# Side-chain chemistry of a minibinder for fluoroacetyl-CoA thioesterase

A surface that mixes nonpolar patches, exposed backbone and charge poses a chemical problem: a binder must cover the first without stranding polar groups that give up their water. The site considered here, on fluoroacetyl-CoA thioesterase from Actinomycetes, is such a surface, with proline- and glycine-rich loops flanked by arginines. All structures and binding outcomes below come from computation rather than measurement.

The target sequence is MHHRVTEADTAQALGSGEVPVLATPRLIAWLEAATVRAAAPYTGPGETTVGTAVRVRHLRATGVGGRVEVTARPPAGWSGRRLTFAVRAVDAAGRLVAEGEIERAVVDRRRFLEGDL

The starting design, a 74-residue minibinder with three helices, is SAEFARFLAALEELAGLGDRDWLEEQFRRIREFKRSRLEEGRRSGEYSEEEARAWEEQIRRQDAAEDEVLAAHR

Predicted starting complex, target first:
């Protein structure tokens, strides 16, 4: 998935820092969105996934107008209902911007909203 | 349905990540995961018979869509 960094995506704009570069929480949101899509084949009727852990290193700053490509690889295995995705982000030059893992749990949507809020 | 439309979109994205042999292996893993969860849900009493039948029907539809994606993958 390709993203272009806008002023609204910056740490300065989000309040997660003081400089006008891509905010770490925004980059994590883009990586999580990739895992939502990668998890979809693993769900049954009335099911969804919820994020449960993020272990990501943000390795390179990207300015406004910069491009970032995010990817999530399919899980190599699972533990019960827990799926772990290897995630990466690279810039337009192919340089590593971020890497790590995101965990998601497969849940029944109705039961999750009724029981665990 | 919106759920099935999201599933189909996810298959297209997955198909773009590797060659046909790799994609076939991913579908094998997906099928194993869903079948093992259905078996566990039946054994534990988590799923009613109606819920288990809905699962079986959706798995059949999803497996057929996966087979079509594999057949089209070169």
């Amino acid at each position: 998935m390709h993203h272009r960094v806008t002023e609204a995506d910056t740490a300065q704009a989000l309040g997660s820092g003081e400089v006008p570069v891509l905010a770490t929480p925004r980059l994590i949101a883009w990586l999580e969105a990739a895992t939502v899509r990668a998890a979809a084949p693993y769900t049954g009727p009335g099911e969804t996934t919820v994020g449960t852990a993020v272990r990501v290193r943000h390795l390179r700053a990207t300015g406004v107008g910069g491009r970032v490509e995010v990817t999530a690889r399919p899980p190599a295995g699972w533990s019960g209902r827990r799926l772990t995705f290897a995630v990466r982000a690279v810039d337009a030059a192919g340089r590593l911007v971020a890497e790590g893992e995101i965990e998601r749990a497969v849940v029944d949507r109705r039961r999750f909203l009724e029981g665990d809020l | 349905s919106a759920e099935f439309a999201r599933f189909l979109a996810a298959l297209e994205e997955l198909a773009g990540l590797g060659d046909r042999d790799w994609l076939e292996e991913q579908f094998r893993r997906i099928r194993e995961f869903k079948r093992s969860r259905l078996e566990e849900g039946r054994r534990s009493g988590e799923y009613s018979e109606e819920e288990a039948r809905a699962w079986e029907e959706q798995i059949r539809r999803q497996d057929a869509a996966e087979d079509e994606v594999l057949a089209a993958h070169r």

Each mutant is made from the running best and compared with it.

## Glu13→Tyr

Binder Glu13, in the first helix, forms a salt bridge with target Arg37. The Glu13→Tyr mutant shows a gain in predicted affinity and becomes the running best. The tyrosine packs against target Arg37 and Ala38 and hydrogen-bonds to the backbone of Ala72. A ring that covers surface and carries a hydroxyl probably offers more here than an ion pair competing with water.

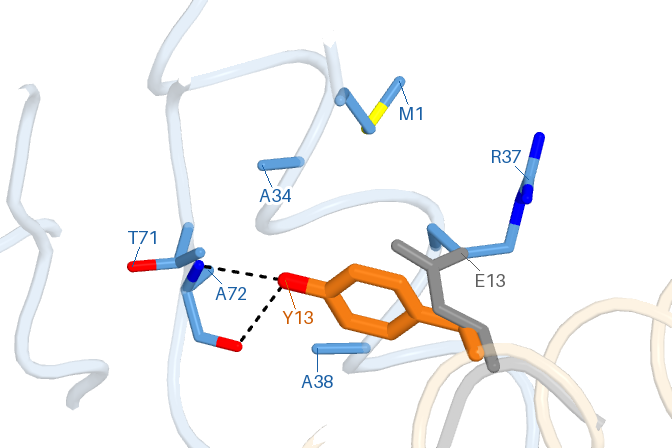
Glu13→Tyr near target Arg37, Ala38 and Ala72, with the old side chain gray, the new one orange and target residues blue. Here and below, any dashes link polar atoms that lie close in one sampled model; the description keeps to bonds found in a majority of the models.

## Tyr47→Ser

Binder Tyr47, in the loop between the second and third helices, only grazes target Glu47 and Arg81. When serine replaces it, predicted affinity falls. Serine makes no lasting target contact, and neighboring binder Glu46 loses its salt bridges to target Arg81 and Arg111. The ring may help hold this loop in position.

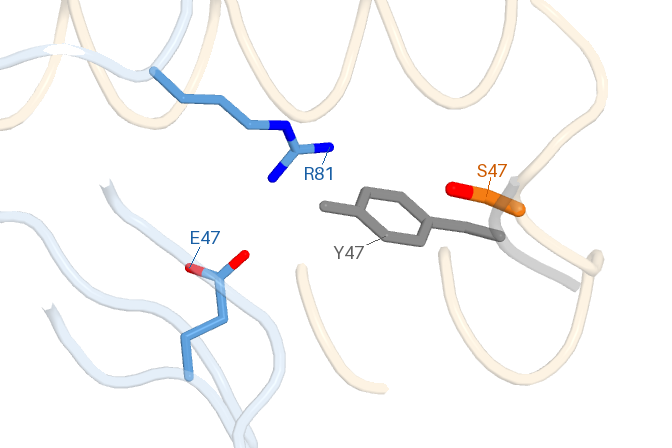
Tyr47→Ser beside target Glu47 and Arg81.

## Tyr47→Phe

Phenylalanine removes only the hydroxyl from the same lightly engaged tyrosine. Relative to the running best, the mutant is predicted to bind equally well, and tyrosine stays. Phenylalanine also lacks steady target contact, yet the binder's Glu46 bridges survive, suggesting that the ring matters more than its hydroxyl.

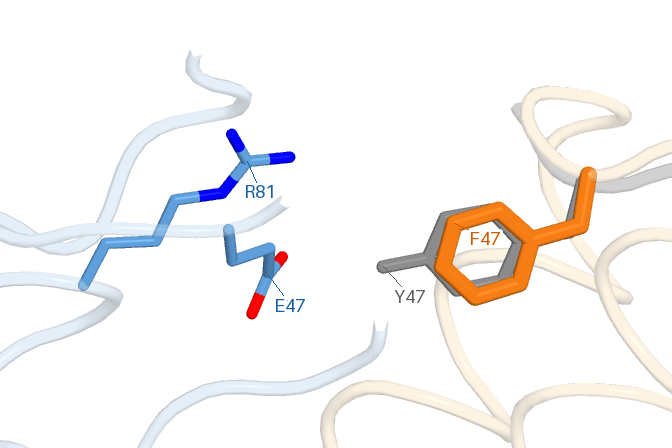
Tyr47→Phe beside target Glu47 and Arg81.

## Tyr13→Ile

Binder Tyr13 lies against target Arg37 and Ala38 and bonds to the Ala72 backbone. The computed effect of Tyr13→Ile on binding is detrimental. Isoleucine merely brushes target Arg37 and cannot make the hydrogen bond. Nonpolar character alone seems insufficient without tyrosine's reach or polar tip.

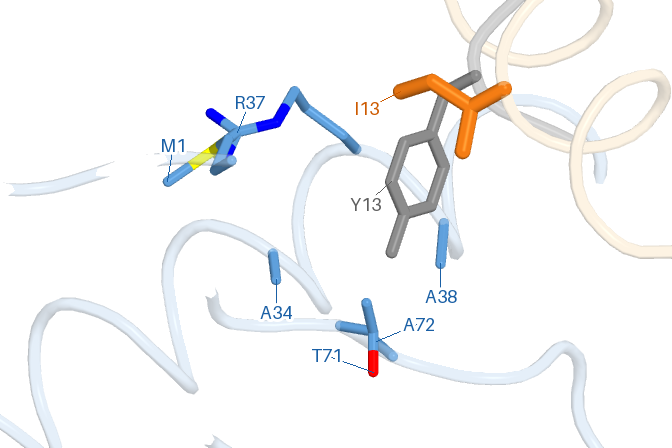
Tyr13→Ile near target Arg37, Ala38 and Ala72.

## Leu17→Ile

Binder Leu17, in the first helix, makes glancing contact with target Thr71, Ala72 and Pro74. Modeling suggests that, upon Leu17→Ile, the binder loses affinity. Isoleucine does pack against target Thr71, so the contacts do not explain the loss. Branching near the backbone may suit the helix less well.

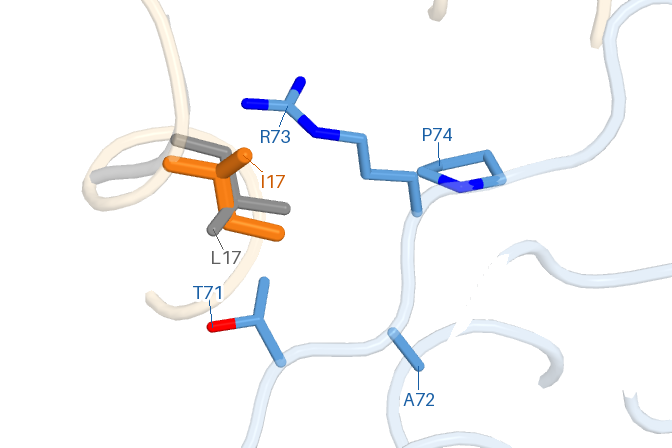
Leu17→Ile near target Thr71, Ala72 and Pro74.

## Phe33→Ala

Binder Phe33, in the second helix, sits against target Tyr42, Trp78, Leu83 and Val106. The Phe33→Ala mutant shows a large loss of predicted affinity. Alanine still meets target Tyr42 and Trp78 but no longer reaches Leu83 or Val106, probably leaving a hydrophobic pocket underfilled.

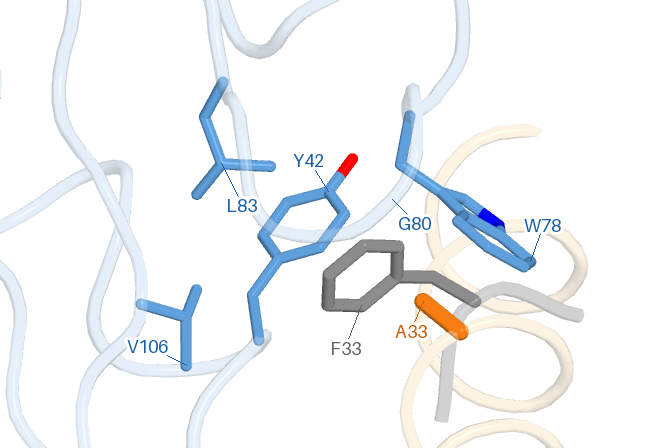
Phe33→Ala among target Tyr42, Trp78, Leu83 and Val106.

## Lys34→Arg

Binder Lys34, next along that helix, lightly touches target Pro41, Tyr42 and Thr43. With arginine in its place, predicted affinity holds, and lysine is kept. Arginine bonds to the backbone of target Pro41 and packs on Tyr42, while binder Gln58 loses its bond to the target Thr43 backbone. These changes may cancel.

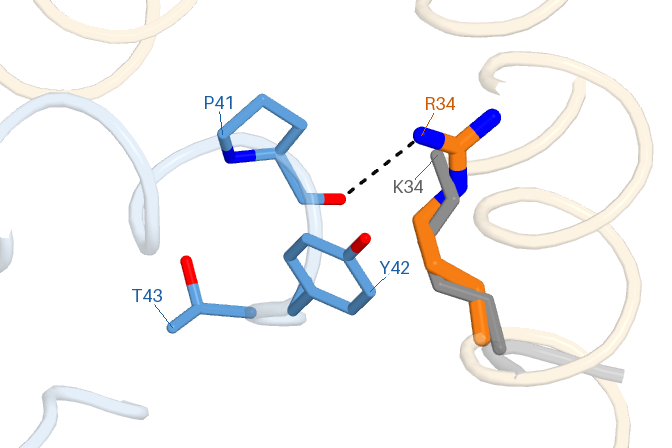
Lys34→Arg beside target Pro41, Tyr42 and Thr43.

## Trp55→Ala

Binder Trp55, in the third helix, covers target Gly44, Pro45 and Glu47. Relative to the running best, Trp55→Ala is predicted to make a far poorer binder. Alanine scarcely reaches target Pro45, and binder Gln58 loses contact with target Thr43 and Gly44. The broad indole probably suits a loop where glycine and proline offer a shallow surface to lie against.

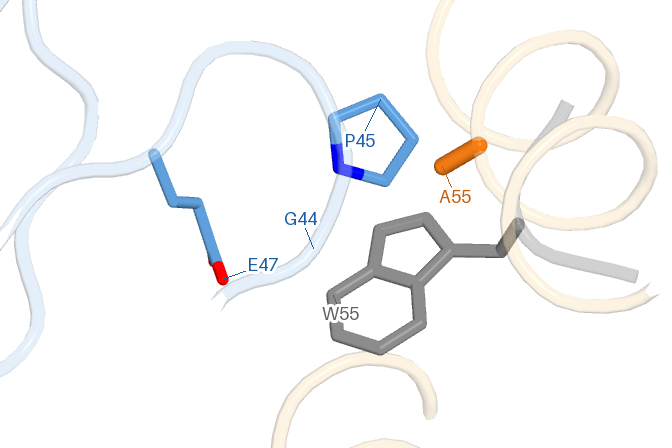
Trp55→Ala over target Gly44, Pro45 and Glu47.

## Phe33→Trp

Binder Phe33 occupies the pocket formed by target Tyr42, Trp78, Leu83 and Val106. The modeled effect of Phe33→Trp on binding is neutral, and phenylalanine remains. Tryptophan packs against target Tyr42, Thr43 and Trp78 but not Leu83 or Val106. Those particular contacts therefore appear dispensable when a large ring covers enough neighboring surface.

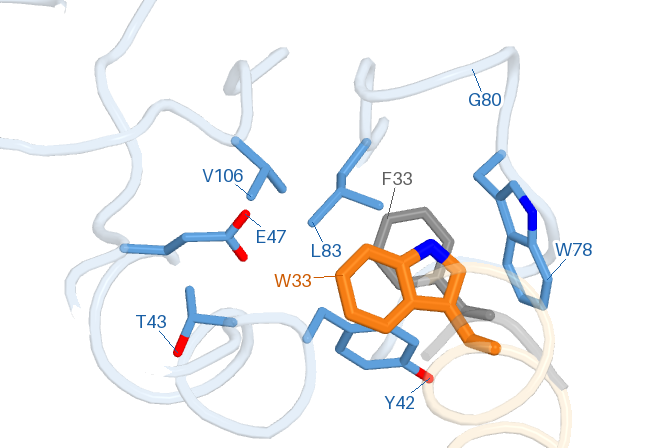
Phe33→Trp among target Tyr42, Thr43, Trp78, Leu83 and Val106.

## Glu3→Met

Binder Glu3, early in the first helix, hydrogen-bonds to the backbone of target Gly46. Modeling suggests that the binder loses affinity upon Glu3→Met. Methionine only skims target Gly44 and Gly46. A long nonpolar chain may be ill suited to exposed backbone, although the contacts do not settle the cause.

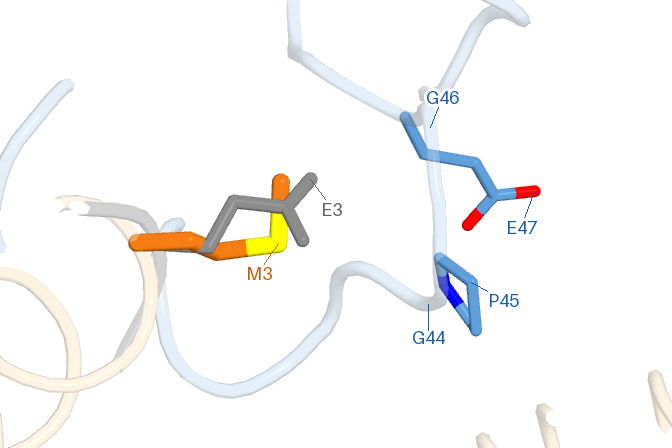
Glu3→Met beside target Gly44, Pro45 and Gly46.

## Glu46→Gln

Binder Glu46, in the loop, forms salt bridges with target Arg81 and Arg111. The Glu46→Gln mutant shows a loss of predicted affinity. Glutamine makes neither bridge and retains only faint contact with target Arg111. Because the two side chains are similar in size, the missing negative charge is the likely cause.

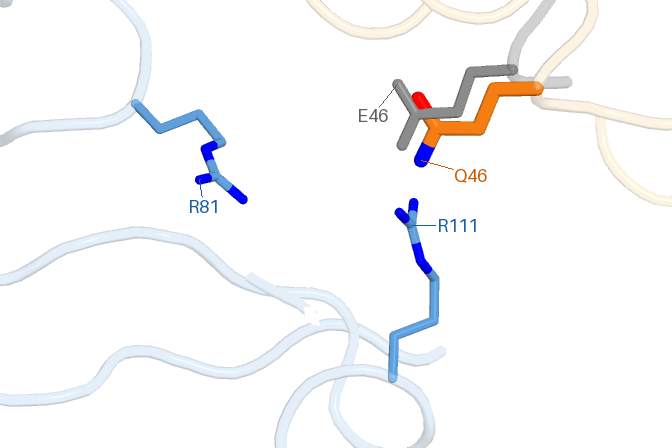
Glu46→Gln beside target Arg81 and Arg111.

## Phe33→Val

Valine offers a compact, branched substitute for binder Phe33, whose ring contacts target Tyr42, Trp78, Leu83 and Val106. When it is introduced, predicted affinity falls sharply. Like alanine, it keeps only target Tyr42 and Trp78. Together, the mutants at this position suggest a need for aromatic bulk.

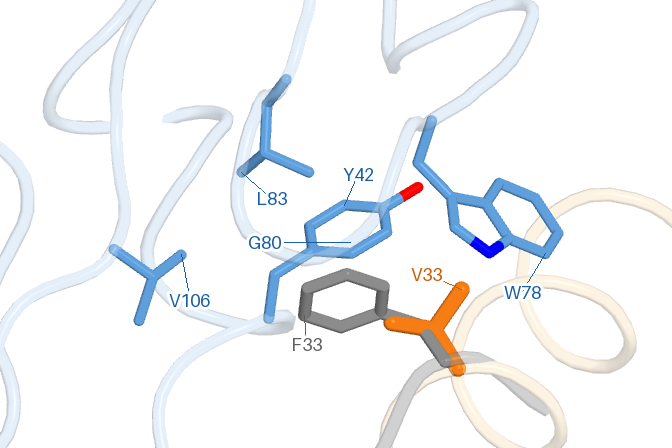
Phe33→Val among target Tyr42, Trp78, Leu83 and Val106.

## Glu3→Gln

Glutamine removes the charge from binder Glu3, which bonds to the target Gly46 backbone. Relative to the running best, the mutant is predicted to be an equivalent binder, and glutamate is retained. Glutamine hydrogen-bonds instead to target Thr43 and the Gly44 backbone, so neither the charge nor the original partner seems essential.

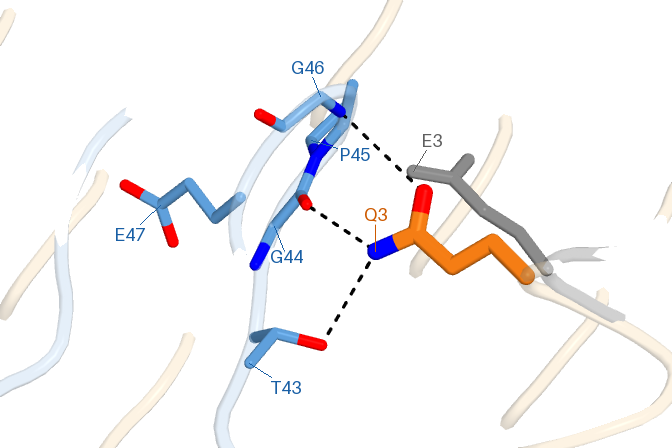
Glu3→Gln beside target Thr43, Gly44 and Gly46.

## Phe7→Ile

Binder Phe7, in the first helix, packs against target Pro41. The computed effect of Phe7→Ile on binding is favorable, and this mutant, which also carries Tyr13, becomes the running best. Isoleucine keeps the proline contact, and binder Leu11 joins it. Binder Lys34 and Gln62 gain hydrogen bonds to the backbone of target Thr43 and Pro41, respectively, although binder Gln58 loses its bond to Thr43. The smaller side chain may let the helices settle more closely around the proline.

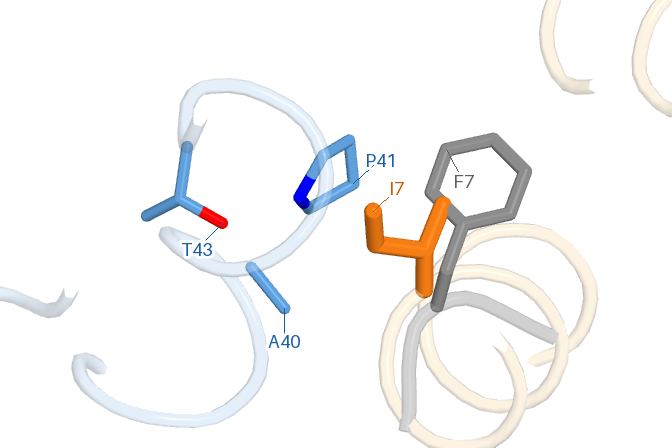
Phe7→Ile beside target Ala40, Pro41 and Thr43.

## Arg37→Val

The binder's own Arg37, in the second helix, forms a salt bridge with target Glu47 but also lies against the like-charged target Arg81. Modeling suggests that, upon Arg37→Val, the binder retains its affinity, and the running best is unchanged. Valine hardly meets either residue, while binder Phe33 and Tyr47 gain contacts with target Arg81. Those contacts and the relief of repulsion may offset the lost bridge.

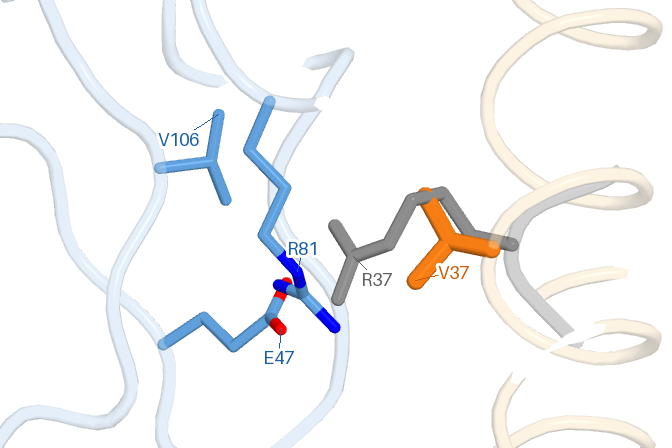
Binder Arg37→Val near target Glu47, Arg81 and Val106.

## Glu3→Ala

In the running best, binder Glu3 rests on target Pro45 and bonds to the Gly46 backbone. The Glu3→Ala mutant shows parity in predicted affinity and is not carried forward. Alanine makes no persistent target contact, so glutamate apparently contributes little. The earlier methionine penalty probably reflects methionine itself more than the lost hydrogen bond.

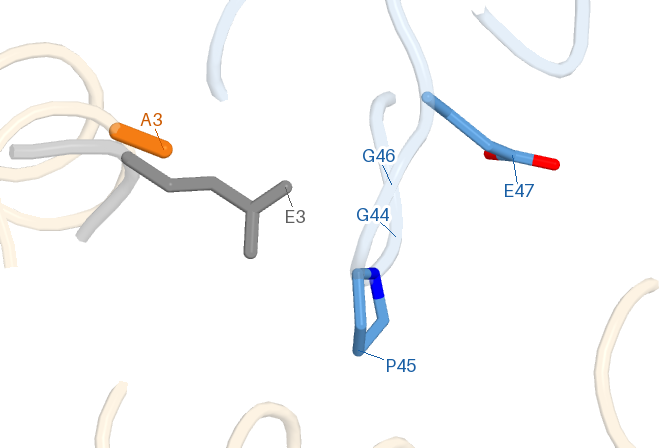
Glu3→Ala beside target Pro45 and Gly46.

## Arg37→Glu

Glutamate reverses the charge of binder Arg37, which pairs with target Glu47 and abuts target Arg81. With this mutation, predicted affinity holds, and arginine stays. Glutamate packs against target Arg81 and forms a salt bridge with it, giving up the bridge to Glu47. With opposite charges on either side, this position seems to favor neither sign.

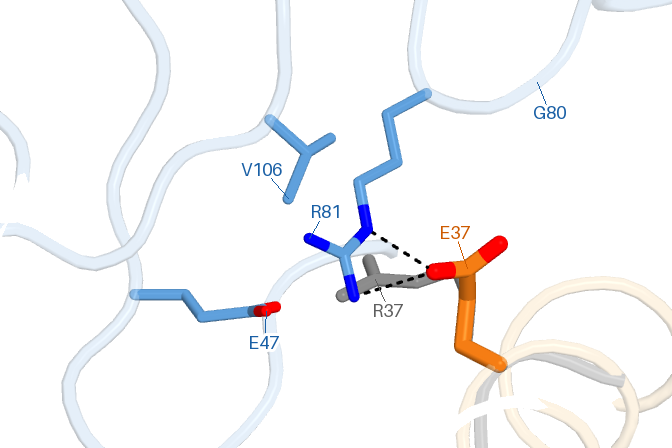
Binder Arg37→Glu near target Glu47 and Arg81.

## The resulting design

The best design overall carries Glu13→Tyr and Phe7→Ile. It is predicted to bind better than the starting design, and its interface is modeled with confidence.

Its sequence is SAEFARILAALEYLAGLGDRDWLEEQFRRIREFKRSRLEEGRRSGEYSEEEARAWEEQIRRQDAAEDEVLAAHR

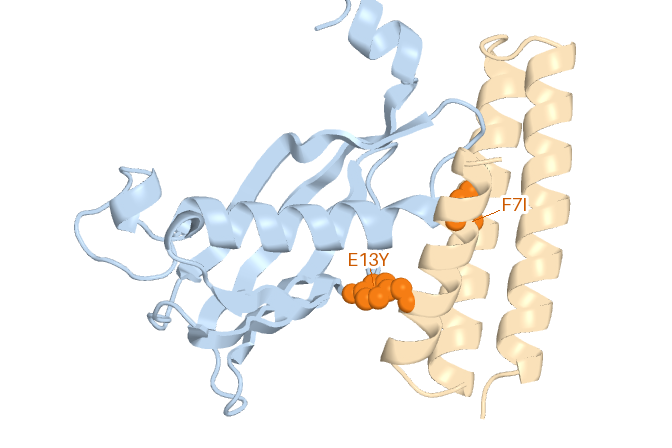
The final complex, with the target pale blue, the binder pale orange and the side chains changed by Phe7→Ile and Glu13→Tyr as orange spheres.

## What the target asks of a binder

The predictions favor large aromatic anchors at binder positions 33 and 55: phenylalanine or tryptophan against target Tyr42 and Trp78, and tryptophan over the Gly44–Pro45 loop. Small replacements at these positions bring the greatest predicted losses.

Around these anchors, the predictions favor tyrosine at binder position 13, reaching across target Arg37 to the Ala72 backbone, and isoleucine over phenylalanine at position 7, against target Pro41. In the binder's loop they favor a negative charge at position 46, facing target Arg81 and Arg111, and an aromatic ring at position 47.

Binder position 34 accepts lysine or arginine, position 37 accepts arginine, valine or glutamate, and position 3 accepts glutamate, glutamine or alanine. The predictions advise against methionine at position 3, isoleucine at 13 or 17, glutamine at 46 and serine at 47.